Scientist: A glutamate on a helix of ClpS, the bacterial Clp protease adapter, stands out at this site, since the starting nanobody hydrogen-bonds to it through both backbone and side chain.

The target sequence is: MSTEQPAVTVRPAVSFAVASDEELERPYRVIVQNDDVTPMDFVVIVLRVFFGLDLARAEQVMLTAHYEGRALVTVLPLQEAQERVYQAHHAAREAGYPLTFYLEPDEQ

The starting nanobody is: QLQLVESGGGLVQAGGSLRLSCTASGSVALMGWFRQGPGKEREFVAVILWKSGNTYYVDSVKGRFTISRDNAKNTLYLQMNSLKSEDTAVYYCAAYAGGDSRYIYWGKGTRVTVSS

Modelled complex:
């Protein structure tokens, strides 16, 4: 009696293409990391300019990053998150600051 | 210390135009405009990265406002067209000098009033 069969990988002709596009639409957490160089007021401006936060939320995020080491900025689809993080990094580096954002899947 | 001097505010009828200016006393890495309307918090309007010239705007002003710079005069501009009553605010110039600077610098503000 044999309990082993060869694994047959069914090639999903359309599903993998949709999954790639679908990944770009999946929600990702945008995380800001604290550093000891970037001024708090600059962090607030970046959060408002590139992530659309109002003042109160931007200040809360900045303070959370300062005191806890990192903070959730917002949740965005992967493609949009990548674009906004790129823009925020570019602005920070042109200003001479090491401010850094990371993306994590929004796994619930 | 970086000093910022704004000018160009005034009274204008809806649909009209104004041009704001802000001259910086030293090197800047980033400059922009914020505004504070009656009873509101100070809100972002537009920013320009000084080296690249890249610009970013709040959605409510896109297509109506244009931020620009004159490197030779170390001056930031905001051309405001198709003005609406909701654009009424004190407009503040803001700048980061960059490098080792840890401060954002603000001008004293210039008042814009849009009448119906």
């Amino acid at each position: 009696m044999s309990t082993e069969q060869p694994a047959v990988t069914v090639r999903p002709a359309v599903s993998f293409a949709v999954a790639s596009d679908e990944e770009l639409e999946r929600p990702y957490r945008v995380i800001v990391q604290n550093d000891d160089v970037t001024p708090m007021d600059f962090v607030v401006i970046v959060l408002r300019v590139f992530f659309g936060l109002d003042l109160a939320r931007a200040e809360q995020v900045m303070l959370t990053a300062h005191y806890e080491g990192r903070a959730l900025v917002t949740v965005l689809p992967l493609q949009e998150a990548q674009e906004r993080v790129y823009q925020a990094h570019h602005a920070a580096r042109e200003a001479g600051y090491p401010l850094t954002f990371y993306l994590e899947p929004d796994e619930q | 210390q970086l000093q910022l001097v704004e000018s160009g505010g005034g009274l204008v009828q809806a649909g009209g135009s104004l041009r704001l200016s802000c001259t910086a006393s030293g090197s800047v890495a980033l400059m922009g405009w914020f505004r504070q309307g009656p009873g509101k918090e100070r809100e972002f309007v537009a920013v320009i990265l000084w080296k690249s010239g890249n610009t970013y705007y709040v959605d409510s002003v896109k297509g109506r406002f244009t931020i620009s710079r004159d490197n030779a005069k170390n001056t930031l501009y905001l051309q405001m067209n198709s003005l609406k009553s909701e654009d009424t605010a004190v407009y503040y110039c803001a700048a980061y000098a960059g490098g080792d600077s840890r401060y954002i610098y603000w001008g004293k503000g210039t008042r814009v009033t849009v009448s119906s």

How do the two meet?

Colleague: The structures and outcomes here all come from a prediction model rather than from measurement, so real binding may differ. Numbering runs sequentially along each chain, without an antibody scheme.

That glutamate is target E94, held by K51 and S52 in the binder's second recognition loop, CDR2. Nearby, binder L49 rests on target A91 and E94, and binder Y56 on target F50 and Q87. Framework residues F34, R42 and F44 meet target I45, R48 and V49, respectively. From CDR3, Y96 lies against target F42 and Y97, and I104 against target D41 and I45.

Scientist: Call the best design so far the parent. What happens with A29I+L49Y, in the binder's CDR1 and CDR2?

Colleague: This mutant is predicted to be very harmful. In the parent, A29 touches target A95 and L49 fits against target A91 and E94, but the mutant has no reliable bound pose. Both side chains grow, so crowding is plausible, though either edit could be responsible. The parent stays.

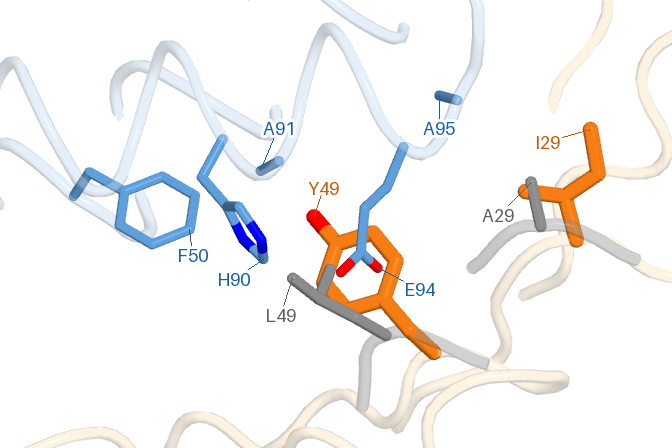
A29I+L49Y near target A91, E94 and A95, with old side chains in gray, new ones in orange and target residues in blue. These views use one predicted model apiece and draw its polar contacts as dashes; the text follows the consensus of the predictions, so the two can differ.

Scientist: And I104L, in CDR3?

Colleague: It is predicted to be harmful and is dropped. Binder I104 contacts target D41 and I45, while with leucine the complex becomes uncertain. The two side chains differ only in branching, and the contacts don't explain the loss.

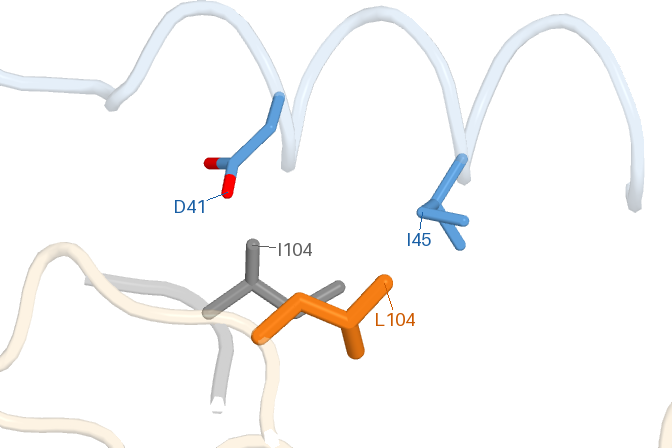
I104L beside target D41 and I45.

Scientist: What about L30I+R102G, in CDR1 and CDR3?

Colleague: The pair is predicted to be helpful and makes the new parent. Binder I30 settles against target F42, which leucine only grazes. G102, like the arginine it replaces, has only faint contacts around target P39. Binder A29 loses target A95, and binder I104 loses target D41. Better hydrophobic packing or removal of a long charged side chain may outweigh those losses.

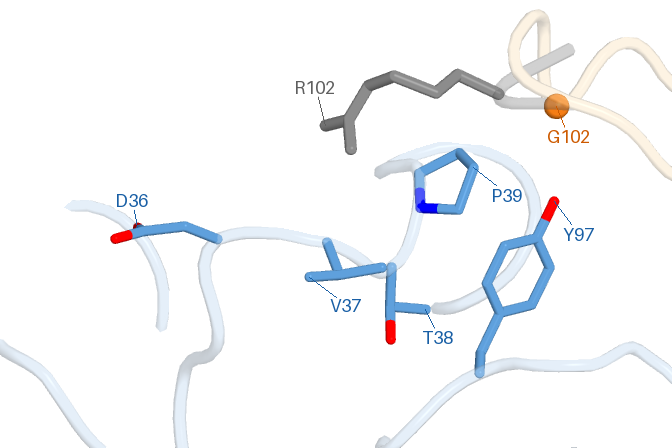
R102G near target V37, P39 and Y97.

Scientist: How does Y96L+G102E fare, with both edits in CDR3?

Colleague: The prediction is that it's harmful, so neither is kept. The parent's Y96 lies against target F42, A95 and Y97 and hydrogen-bonds to Y97. The mutant cannot be placed with confidence. Leucine lacks the ring and hydroxyl, and glutamate at 102 could repel target D41, but their effects aren't separated.

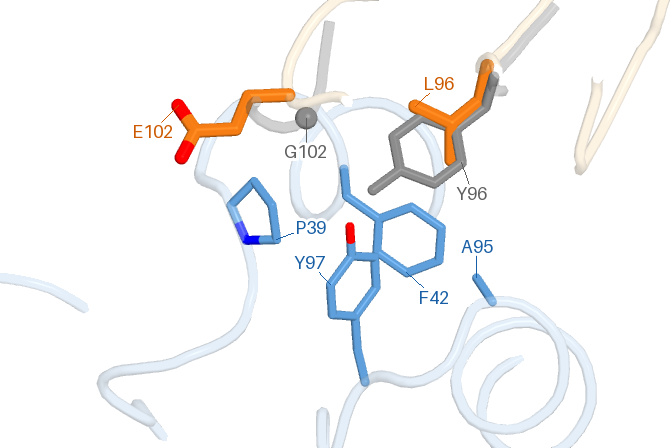
Y96L+G102E among target P39, F42, A95 and Y97.

Scientist: Staying in that loop, what does G99W+I104K do?

Colleague: It is predicted to be severely harmful, and the parent stands. Binder G99 makes a backbone hydrogen bond to target Y97, and binder I104 covers target I45. With the edits, no dependable pose emerges. Tryptophan may distort a turn that suits glycine, while lysine would bring charge to a hydrophobic contact.

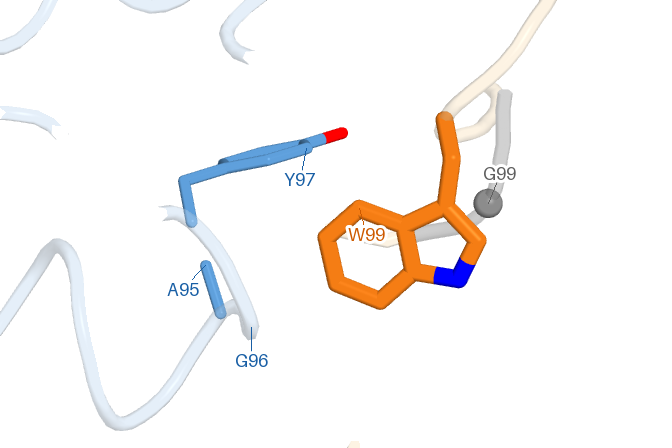
G99W near target A95, G96 and Y97.

Scientist: And Y56L+S101F, at the edge of CDR2 and within CDR3?

Colleague: That mutant is predicted to be very harmful and is set aside. Binder Y56 spans target F50 and Q87, whereas binder S101 just brushes target P39. The mutant's placement is too uncertain to read contacts from. Losing one ring or making room for another could be the cost.

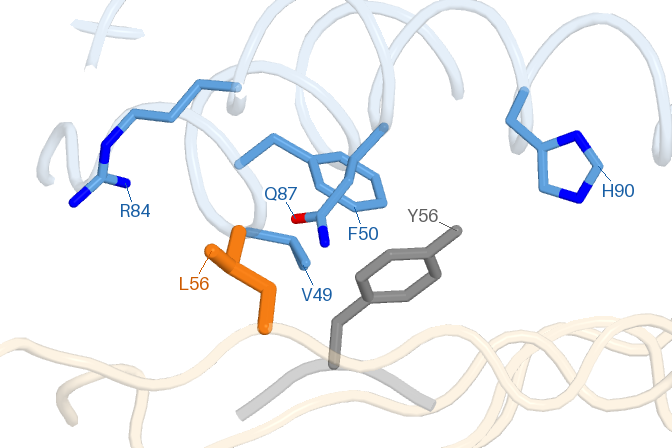
Y56L near target V49, F50 and Q87.

Scientist: What comes of L49P+S52T in CDR2?

Colleague: A strongly harmful effect is predicted, so the parent is unchanged. Its L49 lies along target H90, A91 and E94, and its S52 hydrogen-bonds to E94. The mutant has no convincing bound arrangement. Proline may bend the loop away from the helix, and threonine's extra methyl may disturb the hydrogen bonds.

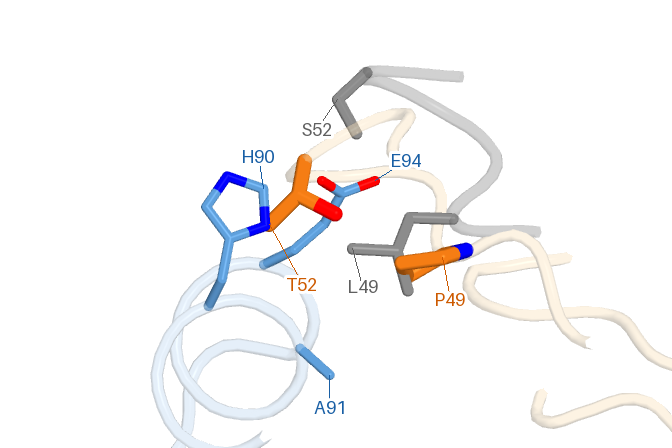
L49P+S52T laid onto the parent's pose, beside target H90, A91 and E94.

Scientist: What does D100P do in CDR3?

Colleague: It is predicted to be harmless, about level with the parent, and isn't adopted. Binder D100 skims target P39, and proline skims P39 and Y97. Neither offers much direct contact, which fits the neutral result.

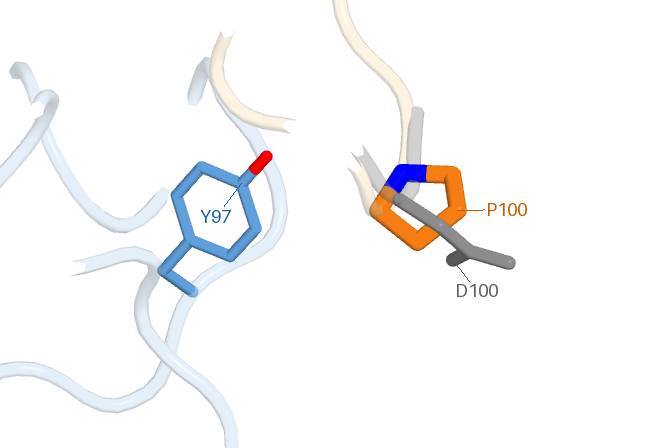
D100P beside target Y97.

Scientist: How about Y103K+I104L, further along the loop?

Colleague: Together they are predicted to be helpful, and both carry forward. Binder position 103 has no consistent target contact with either residue. L104 touches target I45 as isoleucine does, and binder F34 now joins it there. Since I104L alone is harmful in the starting design, the difference may come from K103 or from the intervening edits at 30 and 102.

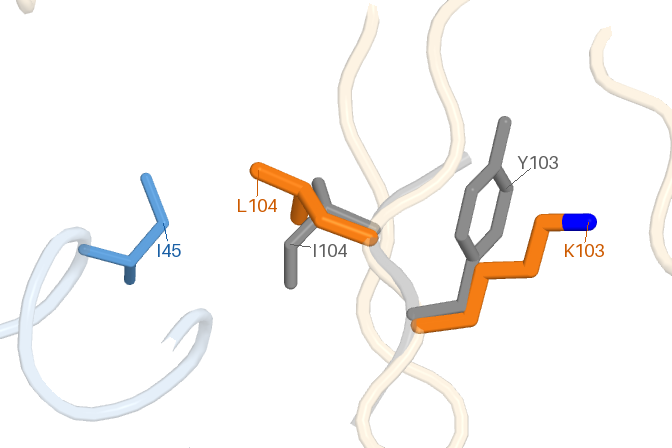
Y103K+I104L with target I45.

Scientist: What is the effect of I30F+G102S?

Colleague: It's predicted to be harmful, and the parent remains. Binder I30 contacts target F42 and A91, while phenylalanine contacts F42 and I45. Serine at 102 sits more firmly on target P39 than glycine does. However, binder F34 loses target I45, and binder W50 loses a backbone hydrogen bond to target E94. The added bulk may shift the rest of the interface.

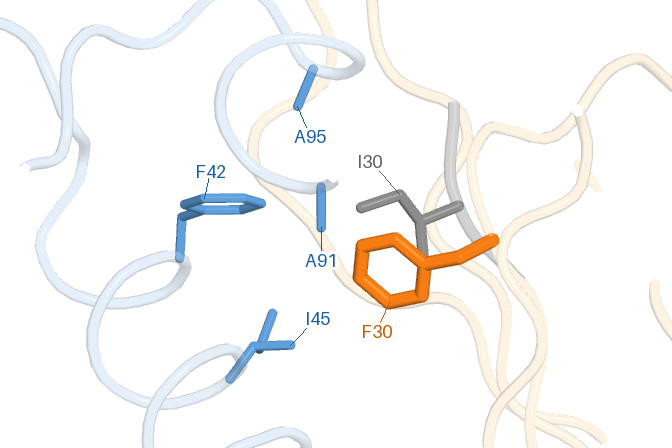
I30F among target F42, I45, A91 and A95.

Scientist: And D100P on the current parent?

Colleague: Here it is predicted to be very helpful, and it is kept. Binder D100 has no stable contact, and proline only grazes target P39, but binder Y96 gains packing against target D41. Proline restricts the backbone, so it may hold CDR3 in a useful shape. The same edit is neutral before Y103K+I104L, so its value appears to depend on its neighbors.

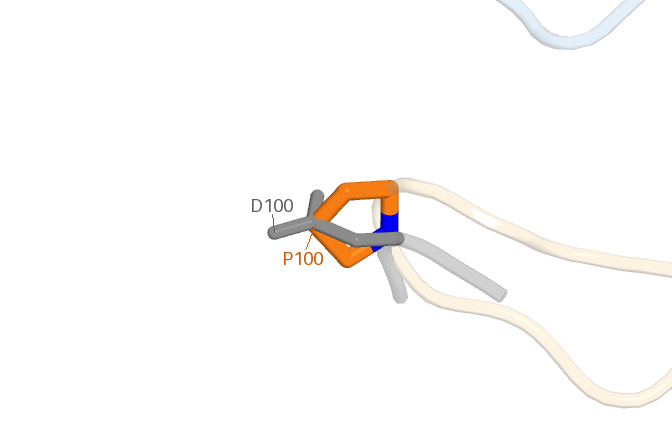
D100P, with no target residue close enough to be drawn.

Scientist: Back in CDR2, what about L49K?

Colleague: That edit is predicted to be very harmful, so leucine stays. Binder L49 covers target A91 and E94, and the lysine mutant lacks a trustworthy pose. Although lysine could in principle pair with the glutamate, this spot seems to prefer a compact nonpolar group against the alanine and the glutamate's carbon chain.

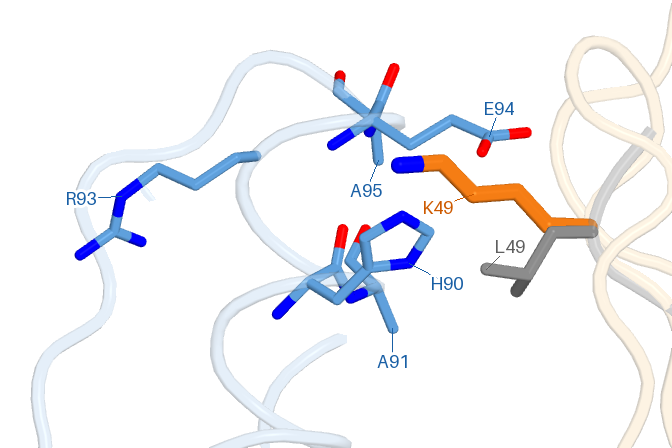
L49K laid onto the parent's pose, near target H90, A91 and E94.

Scientist: How does I30L+K51T compare?

Colleague: This mutant is predicted to be helpful and becomes the parent. Binder position 30 returns to leucine and trades target F42 for I45. Binder T51 keeps lysine's packing and backbone hydrogen bond with target E94, so that bond needs no positive side chain. The contacts don't reveal which edit supplies the gain.

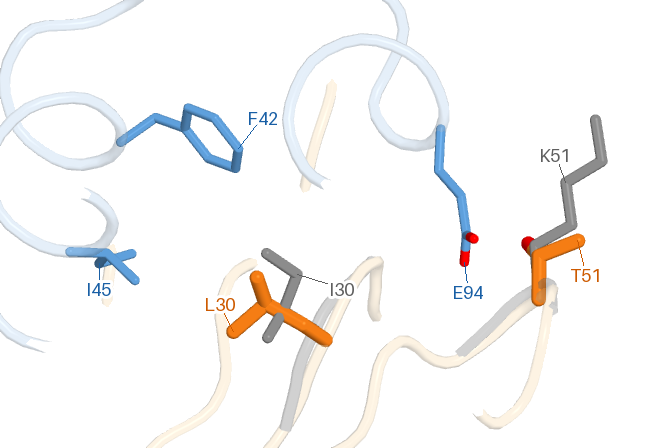
I30L+K51T with target F42, I45 and E94.

Scientist: What happens with Y56Q?

Colleague: It is predicted to be highly harmful and isn't retained. Tyrosine contacts target F50 and Q87, while glutamine contacts V49 and F50. Binder Y96 switches its hydrogen bond from target Y97 to D41. Binder A29 and V47 gain contacts with target A95 and V49, respectively, without making up the loss. The broad aromatic ring probably bridges this patch better than a flexible amide.

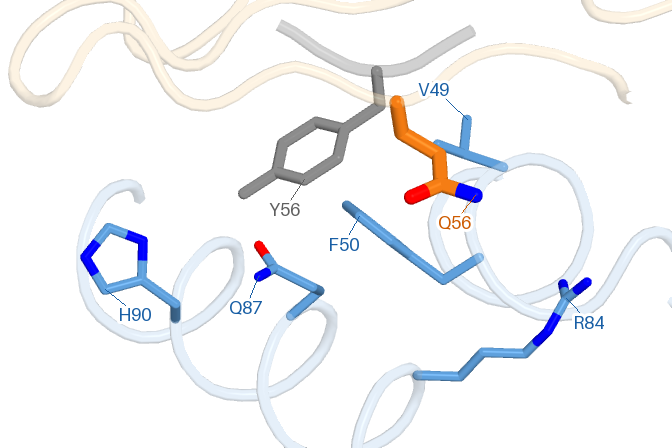
Y56Q beside target V49, F50 and Q87.

Scientist: And G102M in CDR3?

Colleague: Methionine is predicted to be very harmful, so glycine remains. Binder G102 makes only glancing contact with target P39, D41 and Y97, yet the mutant has no reliable pose. This version of the loop may need glycine's small size or backbone freedom, although the starting loop does accommodate arginine.

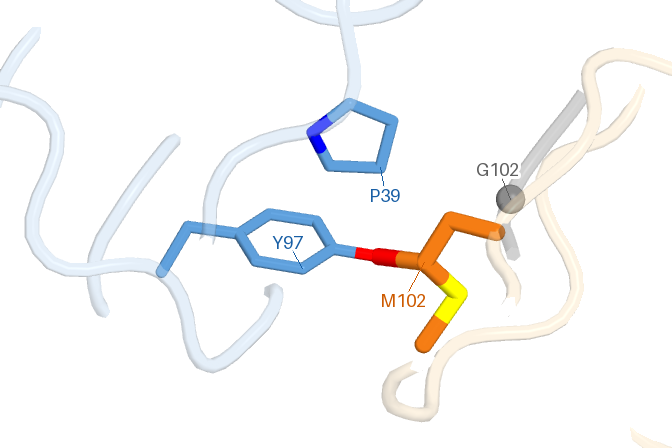
G102M near target P39 and Y97.

Scientist: What about T51K+Y96F?

Colleague: The pair is predicted to be harmless, with no clear gain, so the parent holds. Binder K51 meets target E94 just as threonine does. Binder F96 keeps target D41, F42 and Y97, exchanges I45 for P39, and loses the hydrogen bond to Y97. Meanwhile binder F34 picks up target I45. The ring at 96 may therefore matter more than its hydroxyl.

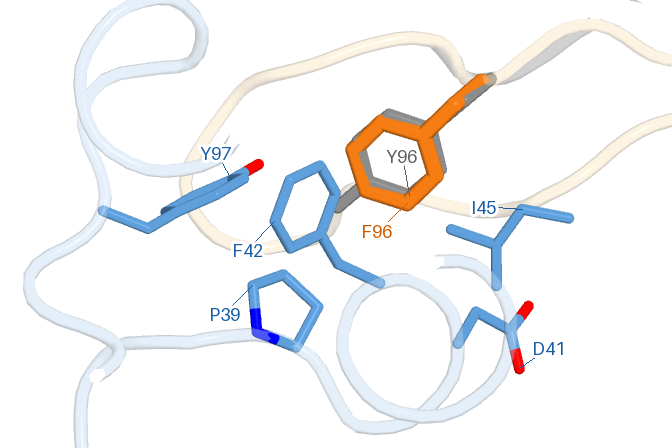
Y96F among target P39, D41, F42, I45 and Y97.

Scientist: And when the combination is Y96F+G102S?

Colleague: That is predicted to be harmful and is left behind. Binder F96 changes contacts in the same way, and S102 brushes target P39 and Y97 but no longer D41. Binder A29 gains target A95, and binder F34 gains target I45. Serine is the likelier cause, since both mutants containing it fall behind, but it never appears alone.

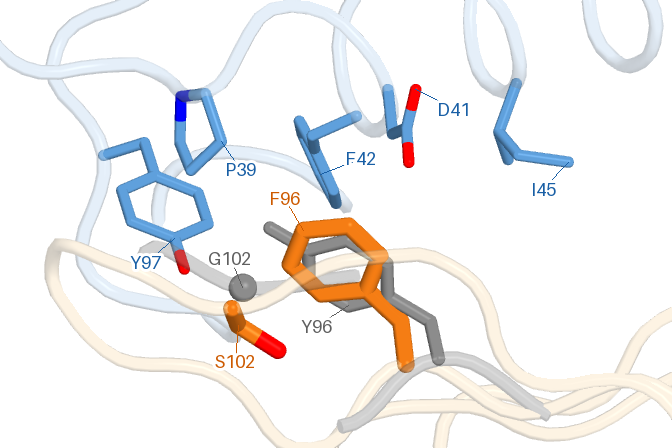
Y96F+G102S with target P39, D41, F42, I45 and Y97.

Scientist: What does L104F do near the end of CDR3?

Colleague: The prediction is that it's very harmful, and leucine is kept. Binder L104 packs against target D41 and I45 and makes a backbone hydrogen bond to D41. Phenylalanine retains only I45, and binder Y96 loses its own contact with that residue. The larger ring may push the loop out of position.

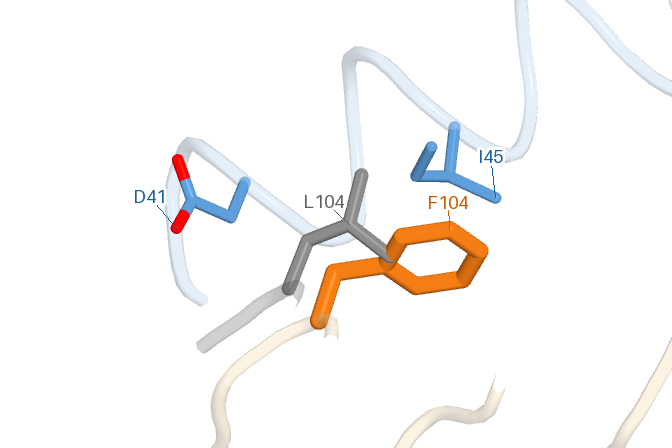
L104F beside target D41 and I45.

Scientist: And G102Y+L104W?

Colleague: This mutant is predicted to be severely harmful and is not taken forward. The parent's G102 lightly touches target P39, D41 and Y97, and its L104 holds D41 and I45. With two large rings there, the complex is uncertain. Crowding would agree with the separate results for G102M and L104F.

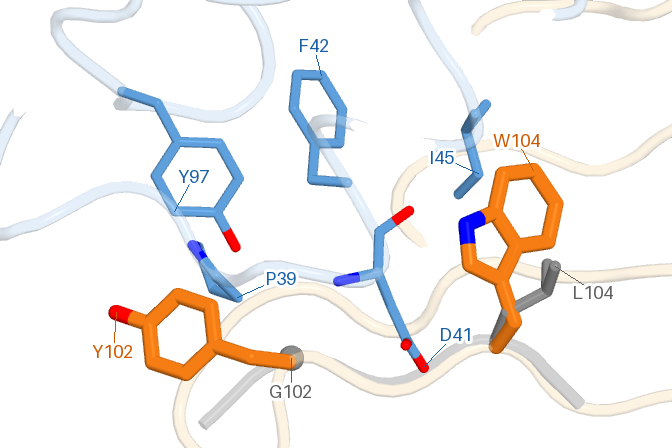
G102Y+L104W laid onto the parent's pose, near target P39, D41, F42, I45 and Y97.

Scientist: Which design ranks best overall?

Colleague: The one carrying K51T+D100P+R102G+Y103K+I104L. It ranks far above the start, and its predicted interface is confident.

Its sequence is: QLQLVESGGGLVQAGGSLRLSCTASGSVALMGWFRQGPGKEREFVAVILWTSGNTYYVDSVKGRFTISRDNAKNTLYLQMNSLKSEDTAVYYCAAYAGGPSGKLYWGKGTRVTVSS

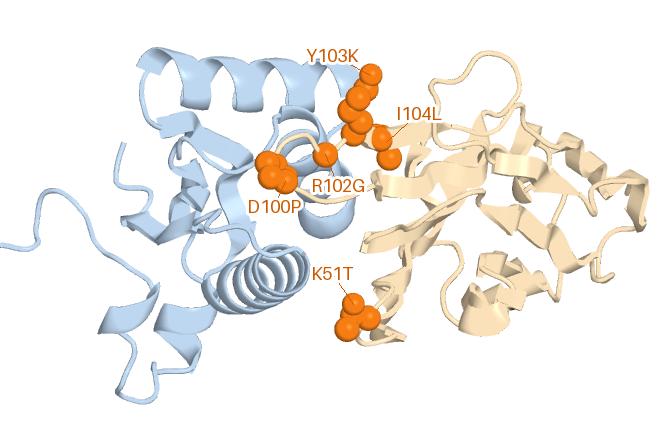
The whole final complex, with the target in pale blue, the binder in pale orange and side chains that differ from the start as orange spheres.

Scientist: So what does this target want from a binder?

Colleague: The predictions favor leucine at binder position 49 against target A91 and E94, with the backbone at 51 and serine at 52 hydrogen-bonding to E94. They favor tyrosine at 56 across target F50 and Q87, and an aromatic ring at 96 against target F42 and Y97. Medium aliphatic side chains at 30 and 104 cover target I45, while the binder's framework meets target R48 and V49.

In CDR3, they favor glycine at 102 and, alongside K103 and L104, proline at 100, probably for loop shape. Binder G99 supplies a backbone hydrogen bond to target Y97. They disfavor lysine at 49, losing the ring at 56, and adding bulk at 102 or 104.